Mutating a minibinder against a Pantoea response regulator receiver protein

Target, the response regulator receiver protein from Pantoea: MSAKIWLVDDDTPLRESIAFLLKTLGYEVVDFAELGGFEACTPEPEAEPFSGCLLLDVPLADFNGPGWLEENKQRHPLLPVIIMDDHDIPEAYRQDAFAAFTKPLDVEQLLESIKQAMAESARRVEGWRSG

Starting design, a 77-residue minibinder: MSLEEIVKRAIKNLIRSVFDNEDGETGIAKSKSILRGFSEIISKEEVKKYIKELIEEAEEISPELAEFAEKVLKELN

Backbone model:
Amino acid sequence: MSAKIWLVDDDTPLRESIAFLLKTLGYEVVDFAELGGFEACTPEPEAEPFSGCLLLDVPLADFNGPGWLEENKQRHPLLPVIIMDDHDIPEAYRQDAFAAFTKPLDVEQLLESIKQAMAESARRVEGWRSG
Amino acid sequence: MSLEEIVKRAIKNLIRSVFDNEDGETGIAKSKSILRGFSEIISKEEVKKYIKELIEEAEEISPELAEFAEKVLKELN
Repeated sequence: MSAKIWLVDDDTPLRESIAFLLKTLGYEVVDFAELGGFEACTPEPEAEPFSGCLLLDVPLADFNGPGWLEENKQRHPLLPVIIMDDHDIPEAYRQDAFAAFTKPLDVEQLLESIKQAMAESARRVEGWRSG
Repeated sequence: MSLEEIVKRAIKNLIRSVFDNEDGETGIAKSKSILRGFSEIISKEEVKKYIKELIEEAEEISPELAEFAEKVLKELN
């Protein structure tokens, strides 16, 4: 199983441009227009949990903020979450998100945070395998 | 690799990929949509600059790609 960038963003032009940018950098990217698409993905039975990074561009239908983040952390413990938001980032996100960015995005900071999230996921994978 | 180089490569790869995989009018519309997304990341002027660079690079090697990219550039105005 390989680490992926999982991208959820309902703005199709922006989502596709981010995906192409990340693919150009060599990342494997799976993108969805809605949370439901991501939520329908499950690891195969007996398989290693998902790893990599989840990029979540909010607001999104069915995203309730801290509640969703907490549940997602339990479902995907090896998958750090980066939030991108049009508005000030709620303090409650800090508990369960790896990083958060207010738009307009500083793309260099976003790319660096993705690199760090991927490295953190790799550390979690090693811990999981050794445990 | 600089952000400029990453974005430039991404835009050129986008146009090449769409050209290879979509028919003409569908390809133009798809390119326009995704490139509008890129204009949220960098300026519209920079997006146009990189498309012009692709046109120049492609003119002798793949005239059909150059023509496609010219149509895409026209649609961004």

The site on the target was mostly helical and largely hydrophobic. One stretch supplied Pro13, Leu14, Glu16, Ser17, Ile18, Phe20, Leu21, Thr24 and Leu25, and another supplied Val107, Glu108 and Leu111. Asp11, Pro104 and Leu105 lay in loops. The starting binder met this surface with Leu3, Ile6, Arg9, Ala10 and Leu14 of its helix 1, and with Ile34, Arg36, Phe38 and Ile41 of its helix 2.

All structures and effects on binding were computed from a predicted interface, and none was measured. Each round began from the best design so far, called the template.

1. The first variant combined Leu3→Glu/Leu14→Phe/Ser33→Ala/Arg36→Tyr. In binder helix 1, Leu3 had rested on target Val107 and Glu108, and Leu14 on target Phe20. In helix 2, Arg36 had lain against target Pro13, which Ser33 only grazed. Compared with the template, the variant was predicted to bind worse, and it was dropped. It had no reliable pose. Placing a carboxylate beside target Glu108 may have hurt, but the four mutations could not be separated.

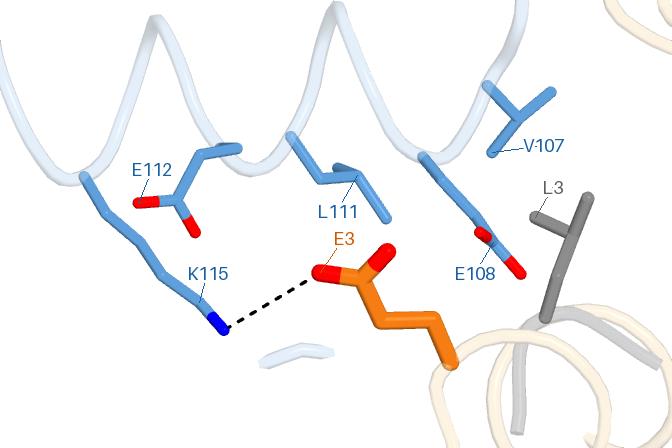
Leu3→Glu near target Val107, Glu108 and Leu111, with the old side chain gray, the new one orange and the target's residues blue. These views use one predicted model apiece and draw its polar contacts as dashes; the text counts only contacts that most of the models share.

2. Ala10→Gly changed a helix 1 residue that sat against target Leu21 and Thr24. In the modelled complex, the variant bound less favorably than the template and was set aside. Its placement on the target was uncertain. Glycine removes the contacting methyl group and makes a helix more flexible, and either could have accounted for the loss.

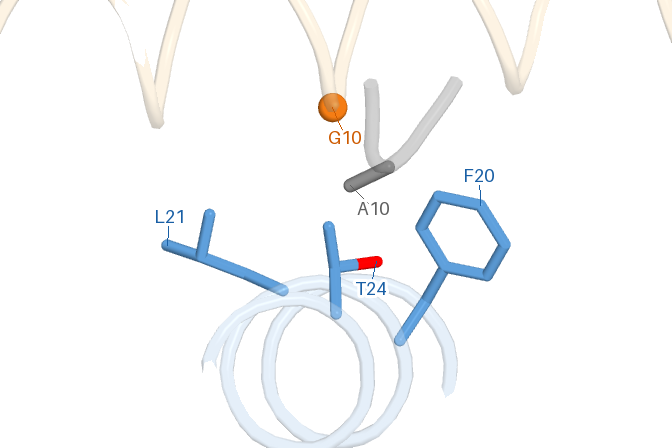
Ala10→Gly with target Phe20, Leu21 and Thr24.

3. Glu40→Gln altered a helix 2 residue in marginal contact with target Leu14. With glutamine swapped in, the design ended up a stronger predicted binder and became the template. Gln40 settled against target Leu14, while binder Arg36 lost its contact with target Pro13. A neutral amide is easier to shield from water than a carboxylate, which probably suited a position beside a leucine and near the acidic target Asp11.

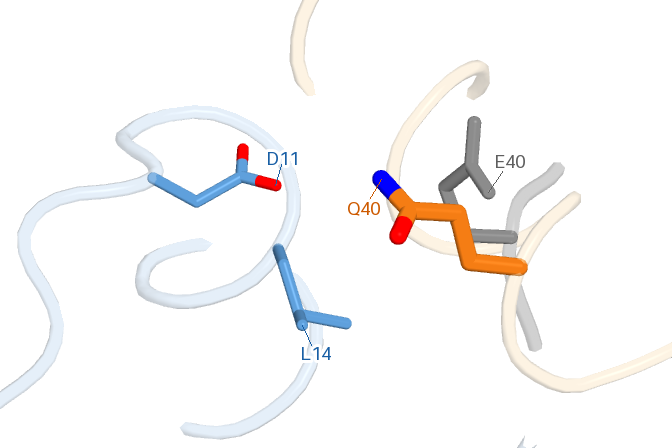
Glu40→Gln with target Asp11 and Leu14.

4. Phe38→Glu replaced a helix 2 ring that lay over target Ser17. The mutation appeared highly detrimental to predicted binding and was not kept. No trustworthy pose emerged. The ring presumably filled a sheltered space between the two proteins, where a smaller, charged side chain would have fitted poorly.

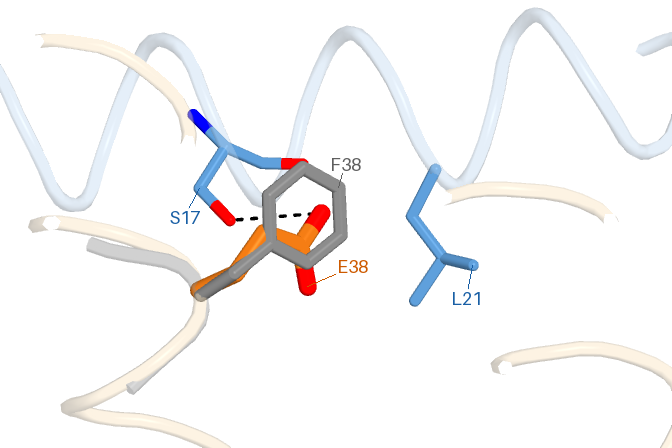
Phe38→Glu with target Ser17 and Leu21.

5. Leu3→Met revisited the start of helix 1, where leucine touched target Val107 and Glu108. Placed in the template, it left computed binding about where it was, so leucine stayed. Met3 kept those contacts and also reached target Leu111. The added reach brought no evident benefit, suggesting that extra packing at this end of the helix counted for little.

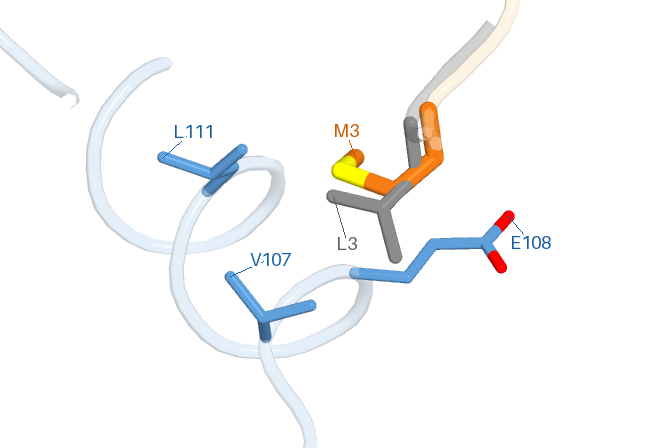
Leu3→Met with target Val107, Glu108 and Leu111.

6. This round combined Asn13→Leu/Gly37→Ala/Phe38→Ile/Ile41→Tyr. Asn13 of helix 1 had brushed target Phe20 and Thr24. On helix 2, Gly37 had skimmed target Pro13, Leu14 and Ser17, Phe38 had covered target Ser17, and Ile41 had met target Leu14, Ser17 and Val107. Set against the template, the variant's predicted binding was judged far worse, and it was discarded. It could not be positioned with confidence. Added bulk at positions 37 and 41 may have crowded the interface, or the missing ring at 38 may have left a gap, but no single mutation could be blamed.

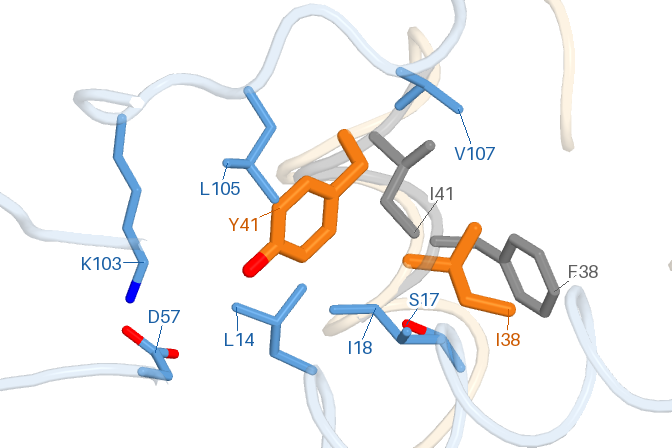
Ile41→Tyr/Phe38→Ile, laid onto the earlier design's pose, with target Leu14, Ser17, Ile18, Leu105 and Val107.

7. Ile41→Met changed the helix 2 residue lying against target Leu14, Ser17 and Val107. In the modelled complex, the variant bound more favorably than the template and replaced it. Met41 retained those neighbors and added target Ile18. A nonpolar side chain without isoleucine's branch next to the backbone may have fitted this hydrophobic patch more easily, and it would also have favored the helix.

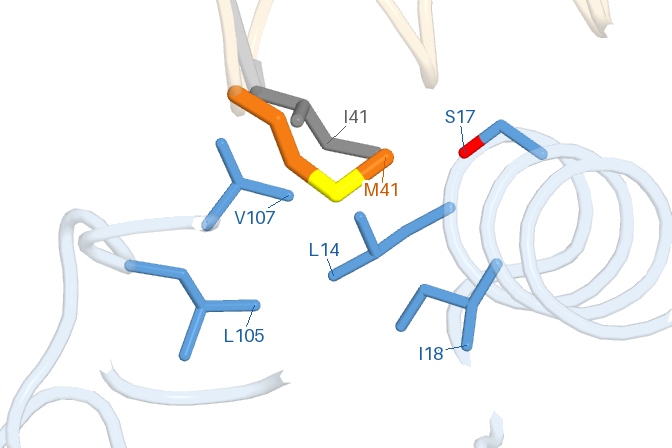
Ile41→Met with target Leu14, Ser17, Ile18, Leu105 and Val107.

8. Phe38→Tyr added a hydroxyl to the helix 2 ring over target Ser17. With this swap, the design came out a much weaker binder in the prediction, and phenylalanine was retained. There was no dependable pose to inspect. So large a penalty for so small an addition suggested that the ring tip was enclosed, perhaps near target Leu21, with neither room nor a partner for a polar group.

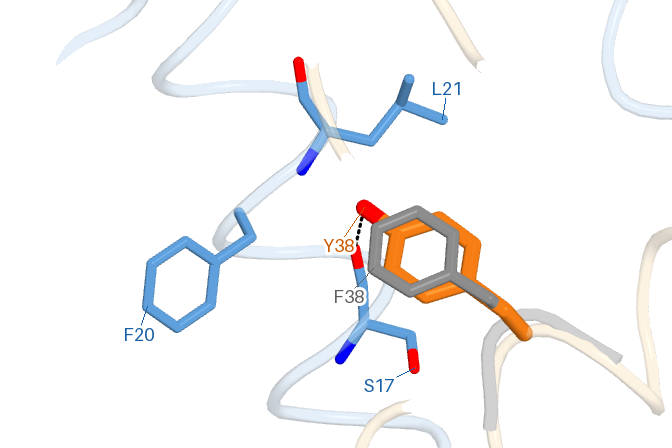
Phe38→Tyr with target Ser17, Phe20 and Leu21.

9. Ile34→His replaced a helix 2 side chain nestled among target Glu16, Ser17 and Phe20. The mutation appeared severely damaging to modelled binding and was rejected. The binder's position was left unresolved. A flat, polar imidazole probably could not reproduce the aliphatic packing of isoleucine against the target's phenyl ring.

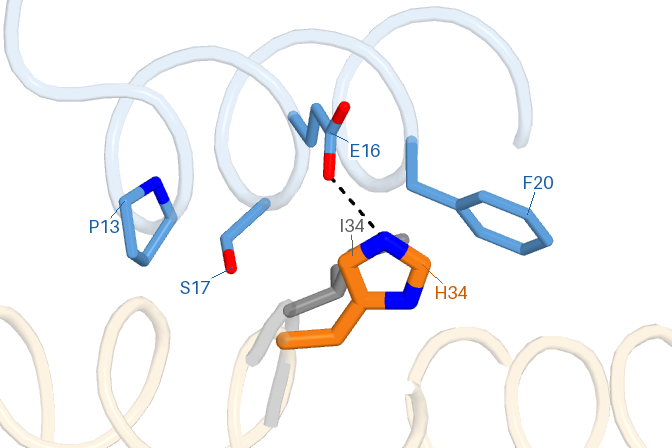
Ile34→His with target Pro13, Glu16, Ser17 and Phe20.

10. Arg9→Gln removed the charge from a helix 1 residue that leaned on target Thr24. Introduced into the template, it left predicted binding essentially unchanged and was not adopted in this round. The shorter Gln9 made only glancing contact with that threonine, implying that arginine's packing there had contributed little.

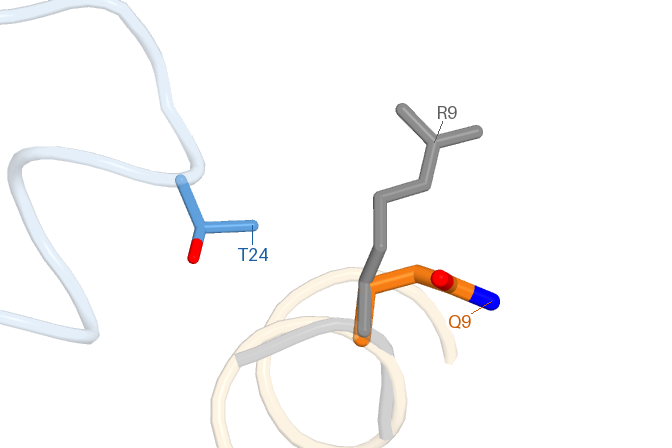
Arg9→Gln with target Thr24.

11. Arg9→Glu reversed the charge of the same residue, still resting on target Thr24. Weighed against the template, the variant's computed binding was judged equivalent, and the template stood. Glu9 maintained the contact with the threonine. Positive, neutral and negative side chains had fared alike, so the target seemed indifferent to charge here.

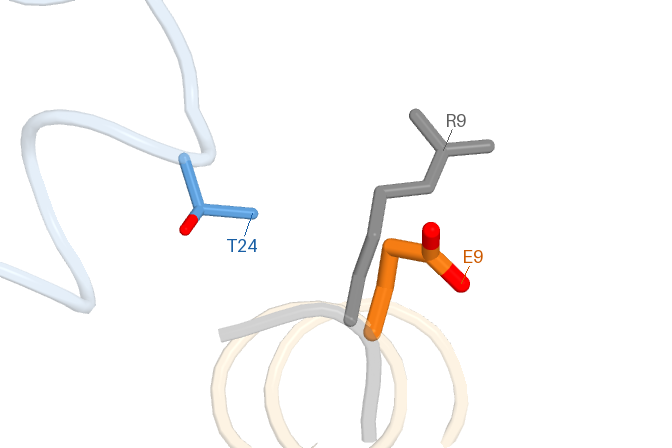
Arg9→Glu with target Thr24.

12. Lys30→Arg changed a helix 2 residue that had no consistent contact with the target. In the computed complex, the variant bound more favorably than the template and was carried forward. Arg30 formed a salt bridge with target Glu16. Because both side chains are positive, the gain likely came from arginine's longer reach and from its guanidinium group, which pairs well with a carboxylate.

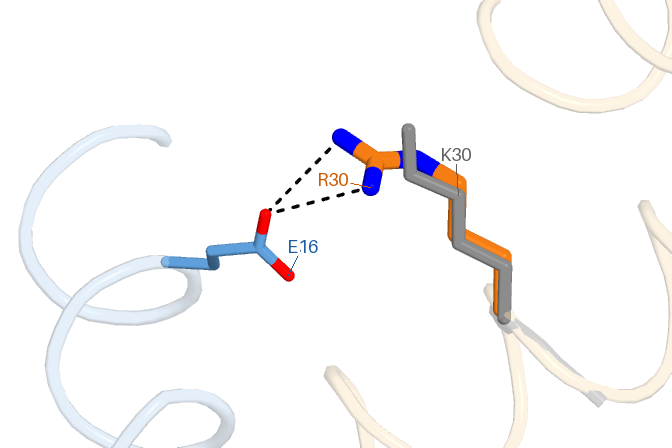
Lys30→Arg with target Glu16.

13. Leu14→Met altered the binder's helix 1 where it pressed on target Phe20. With methionine in place, the design ended up a stronger predicted binder and became the template. Met14 stayed on that ring, and binder Asn13 gained a hydrogen bond to target Thr24. Meanwhile, binder Arg9, Phe38 and Met41 lost packing against target Thr24, Phe20 and Leu14, respectively. Flexible methionine may have let the helices settle differently around the ring, although this mix of gains and losses did not clearly explain the result.

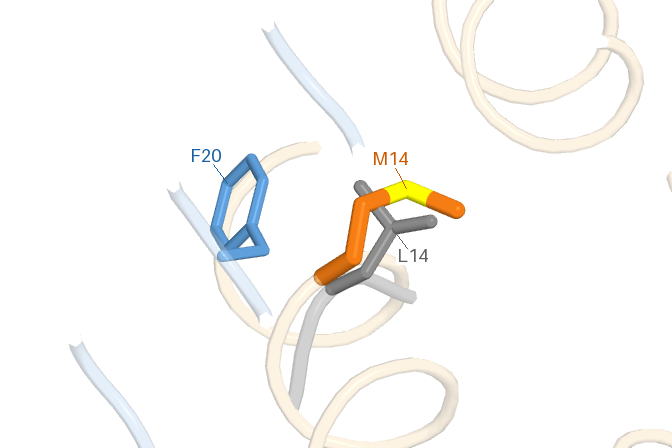
Binder Leu14→Met with target Phe20.

14. This round combined Leu3→Pro/Ile6→Ala/Arg9→Gln/Glu46→Gln. In helix 1, Leu3 had touched target Val107, Ile6 had lain on target Leu21 and Leu25, and Arg9 had grazed target Thr24. Glu46, in helix 3, had no lasting target contact. Together the mutations appeared beneficial to predicted binding, and all four entered the template. Pro3 now met target Glu108, and Ala6 kept only target Leu25. Gln9 still grazed the threonine, and Gln46 remained unengaged. Binder Val7 gained packing against target Leu21 and Val107, and binder Met41 regained a lapsed contact with target Ile18. Smaller side chains may have let helix 1 sit closer, with proline tolerated because it lay at the helix's start. Arg9→Gln alone had been neutral on an earlier template, but none of the other mutations was isolated.

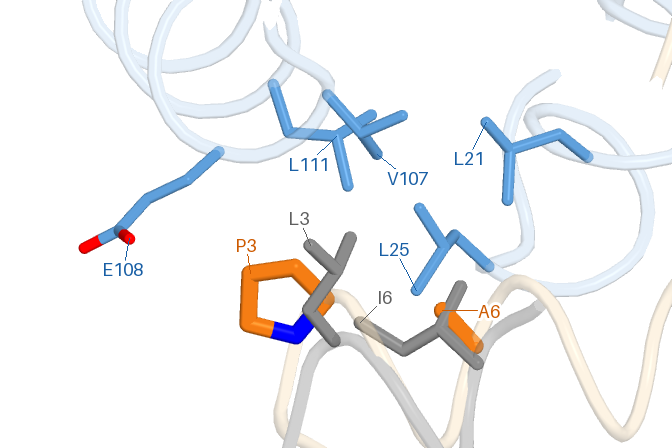
Ile6→Ala/Leu3→Pro with target Leu21, Leu25, Val107, Glu108 and Leu111.

15. Met41→Leu changed the helix 2 residue then touching target Ser17, Ile18 and Val107. Placed in the template, it left expected binding about the same, and methionine stayed. Leu41 contacted target Leu14, Leu105 and Val107, while binder Val7 lost its contact with target Val107. The patch apparently accepted more than one nonpolar arrangement, with no strict need to reach target Ile18. Like methionine, leucine has no branch next to the backbone.

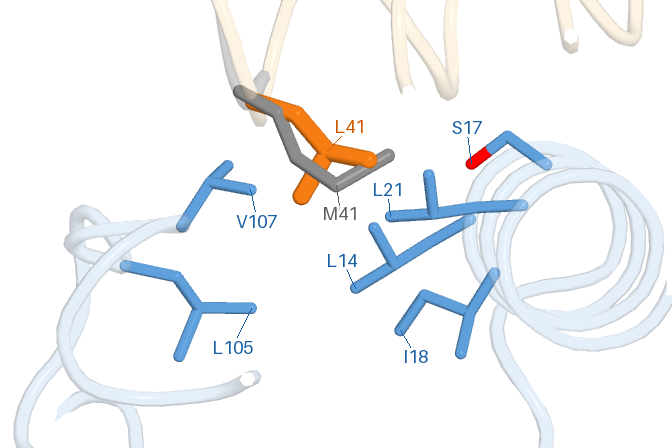
Met41→Leu with target Leu14, Ser17, Ile18, Leu105 and Val107.

16. Met41→Arg put a charge at the same position, where methionine lay against target Ser17, Ile18 and Val107. Compared with the template, the variant's modelled binding was judged far worse, and it was dropped. Arg41 lay against target Asp106 instead and formed a salt bridge with it. Binder Val7 and Ser17 lost their packing against target Leu21 and Phe20, respectively, and binder Asn13 lost its hydrogen bond to target Thr24. The hydrophobic patch probably could not bury the charge, so the binder shifted, at a cost the salt bridge did not repay.

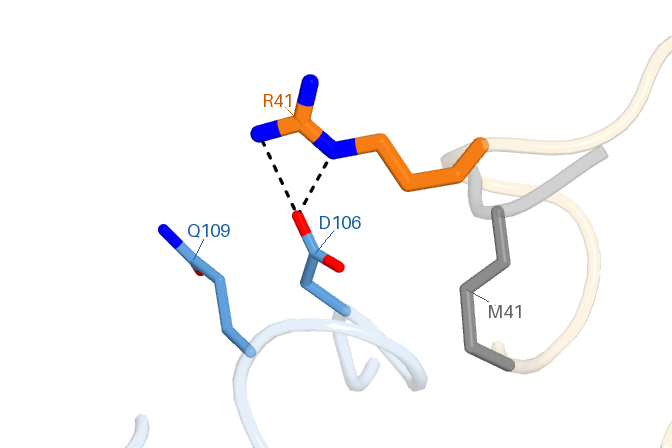
Met41→Arg, with the old binder laid onto the new pose, beside target Asp106 and Gln109.

17. This round combined Met14→Leu/Arg30→Lys/Gln40→Glu/Met41→Ile. In helix 1, Met14 had rested on target Phe20. In helix 2, Arg30 had paired with target Glu16, Gln40 had hydrogen-bonded to target Asp11 while touching target Leu14, and Met41 had met target Ser17, Ile18 and Val107. In the predicted complex, the variant bound far less favorably than the template and was not kept. Binder Leu14 still touched target Phe20, but Lys30 made no salt bridge. Glu40 kept only target Leu14, and Ile41 contacted target Leu14 and Val107. Binder Arg36 gained a salt bridge to target Asp11, whereas binder Val7, Asn13 and Ser17 lost their interactions with target Val107, Thr24 and Phe20, respectively. These reversions undid the mutations of rounds 3, 7, 12 and 13, which evidently still mattered as a group, although their shares could not be assigned.

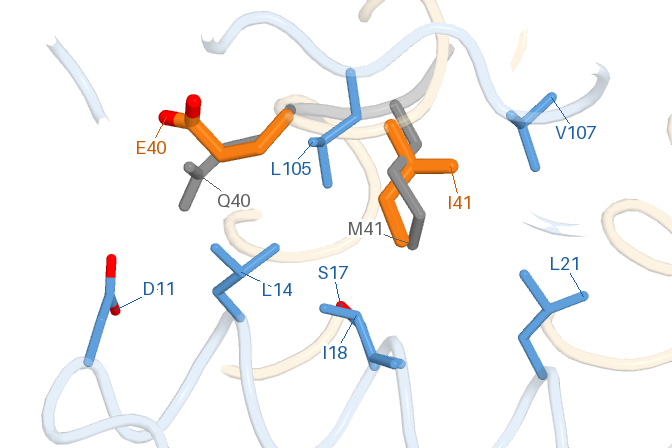
Met41→Ile/Gln40→Glu with target Asp11, Leu14, Ser17, Ile18 and Val107.

The best design overall was the template from round 14: MSPEEAVKQAIKNMIRSVFDNEDGETGIARSKSILRGFSQMISKEQVKKYIKELIEEAEEISPELAEFAEKVLKELN

It carried Leu3→Pro/Ile6→Ala/Arg9→Gln/Leu14→Met/Lys30→Arg/Glu40→Gln/Ile41→Met/Glu46→Gln. It was predicted to bind far better than the starting design, and its interface was modelled with confidence.

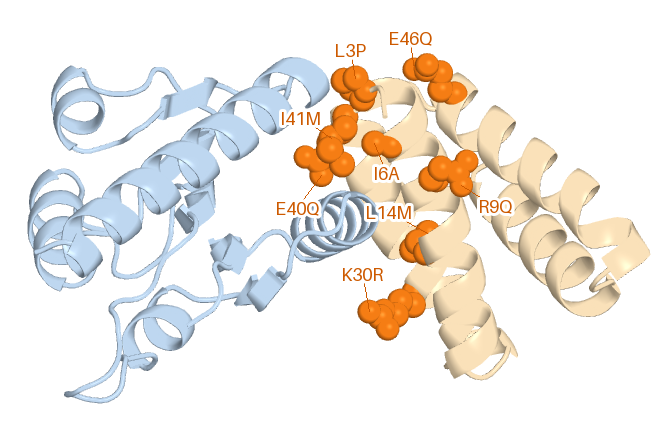
The whole final complex, with the target pale blue, the binder pale orange and the side chains that differ from the start as orange spheres.

The predictions favored a closely fitted nonpolar core on binder helix 2. It comprised Ile34 against target Phe20, Phe38 over target Ser17, and methionine or leucine at position 41 beside target Val107. Around that core they favored Arg30, to pair with target Glu16, and neutral Gln40, to meet target Asp11 and Leu14.

On binder helix 1, they favored Met14 on target Phe20 and Ala10 on target Leu21. In the best model, these were joined by binder Val7 against target Leu21 and Val107, and by binder Asn13 hydrogen-bonded to target Thr24. The smaller Pro3 and Ala6 were supported only as part of a group, and position 9 tolerated either charge.

The predictions argued against glycine at binder position 10 and, more strongly, against polar or charged groups in the core: histidine at 34, glutamate or even tyrosine at 38, and arginine at 41. A new salt bridge was favored when it supplemented the hydrophobic packing and disfavored when it displaced it.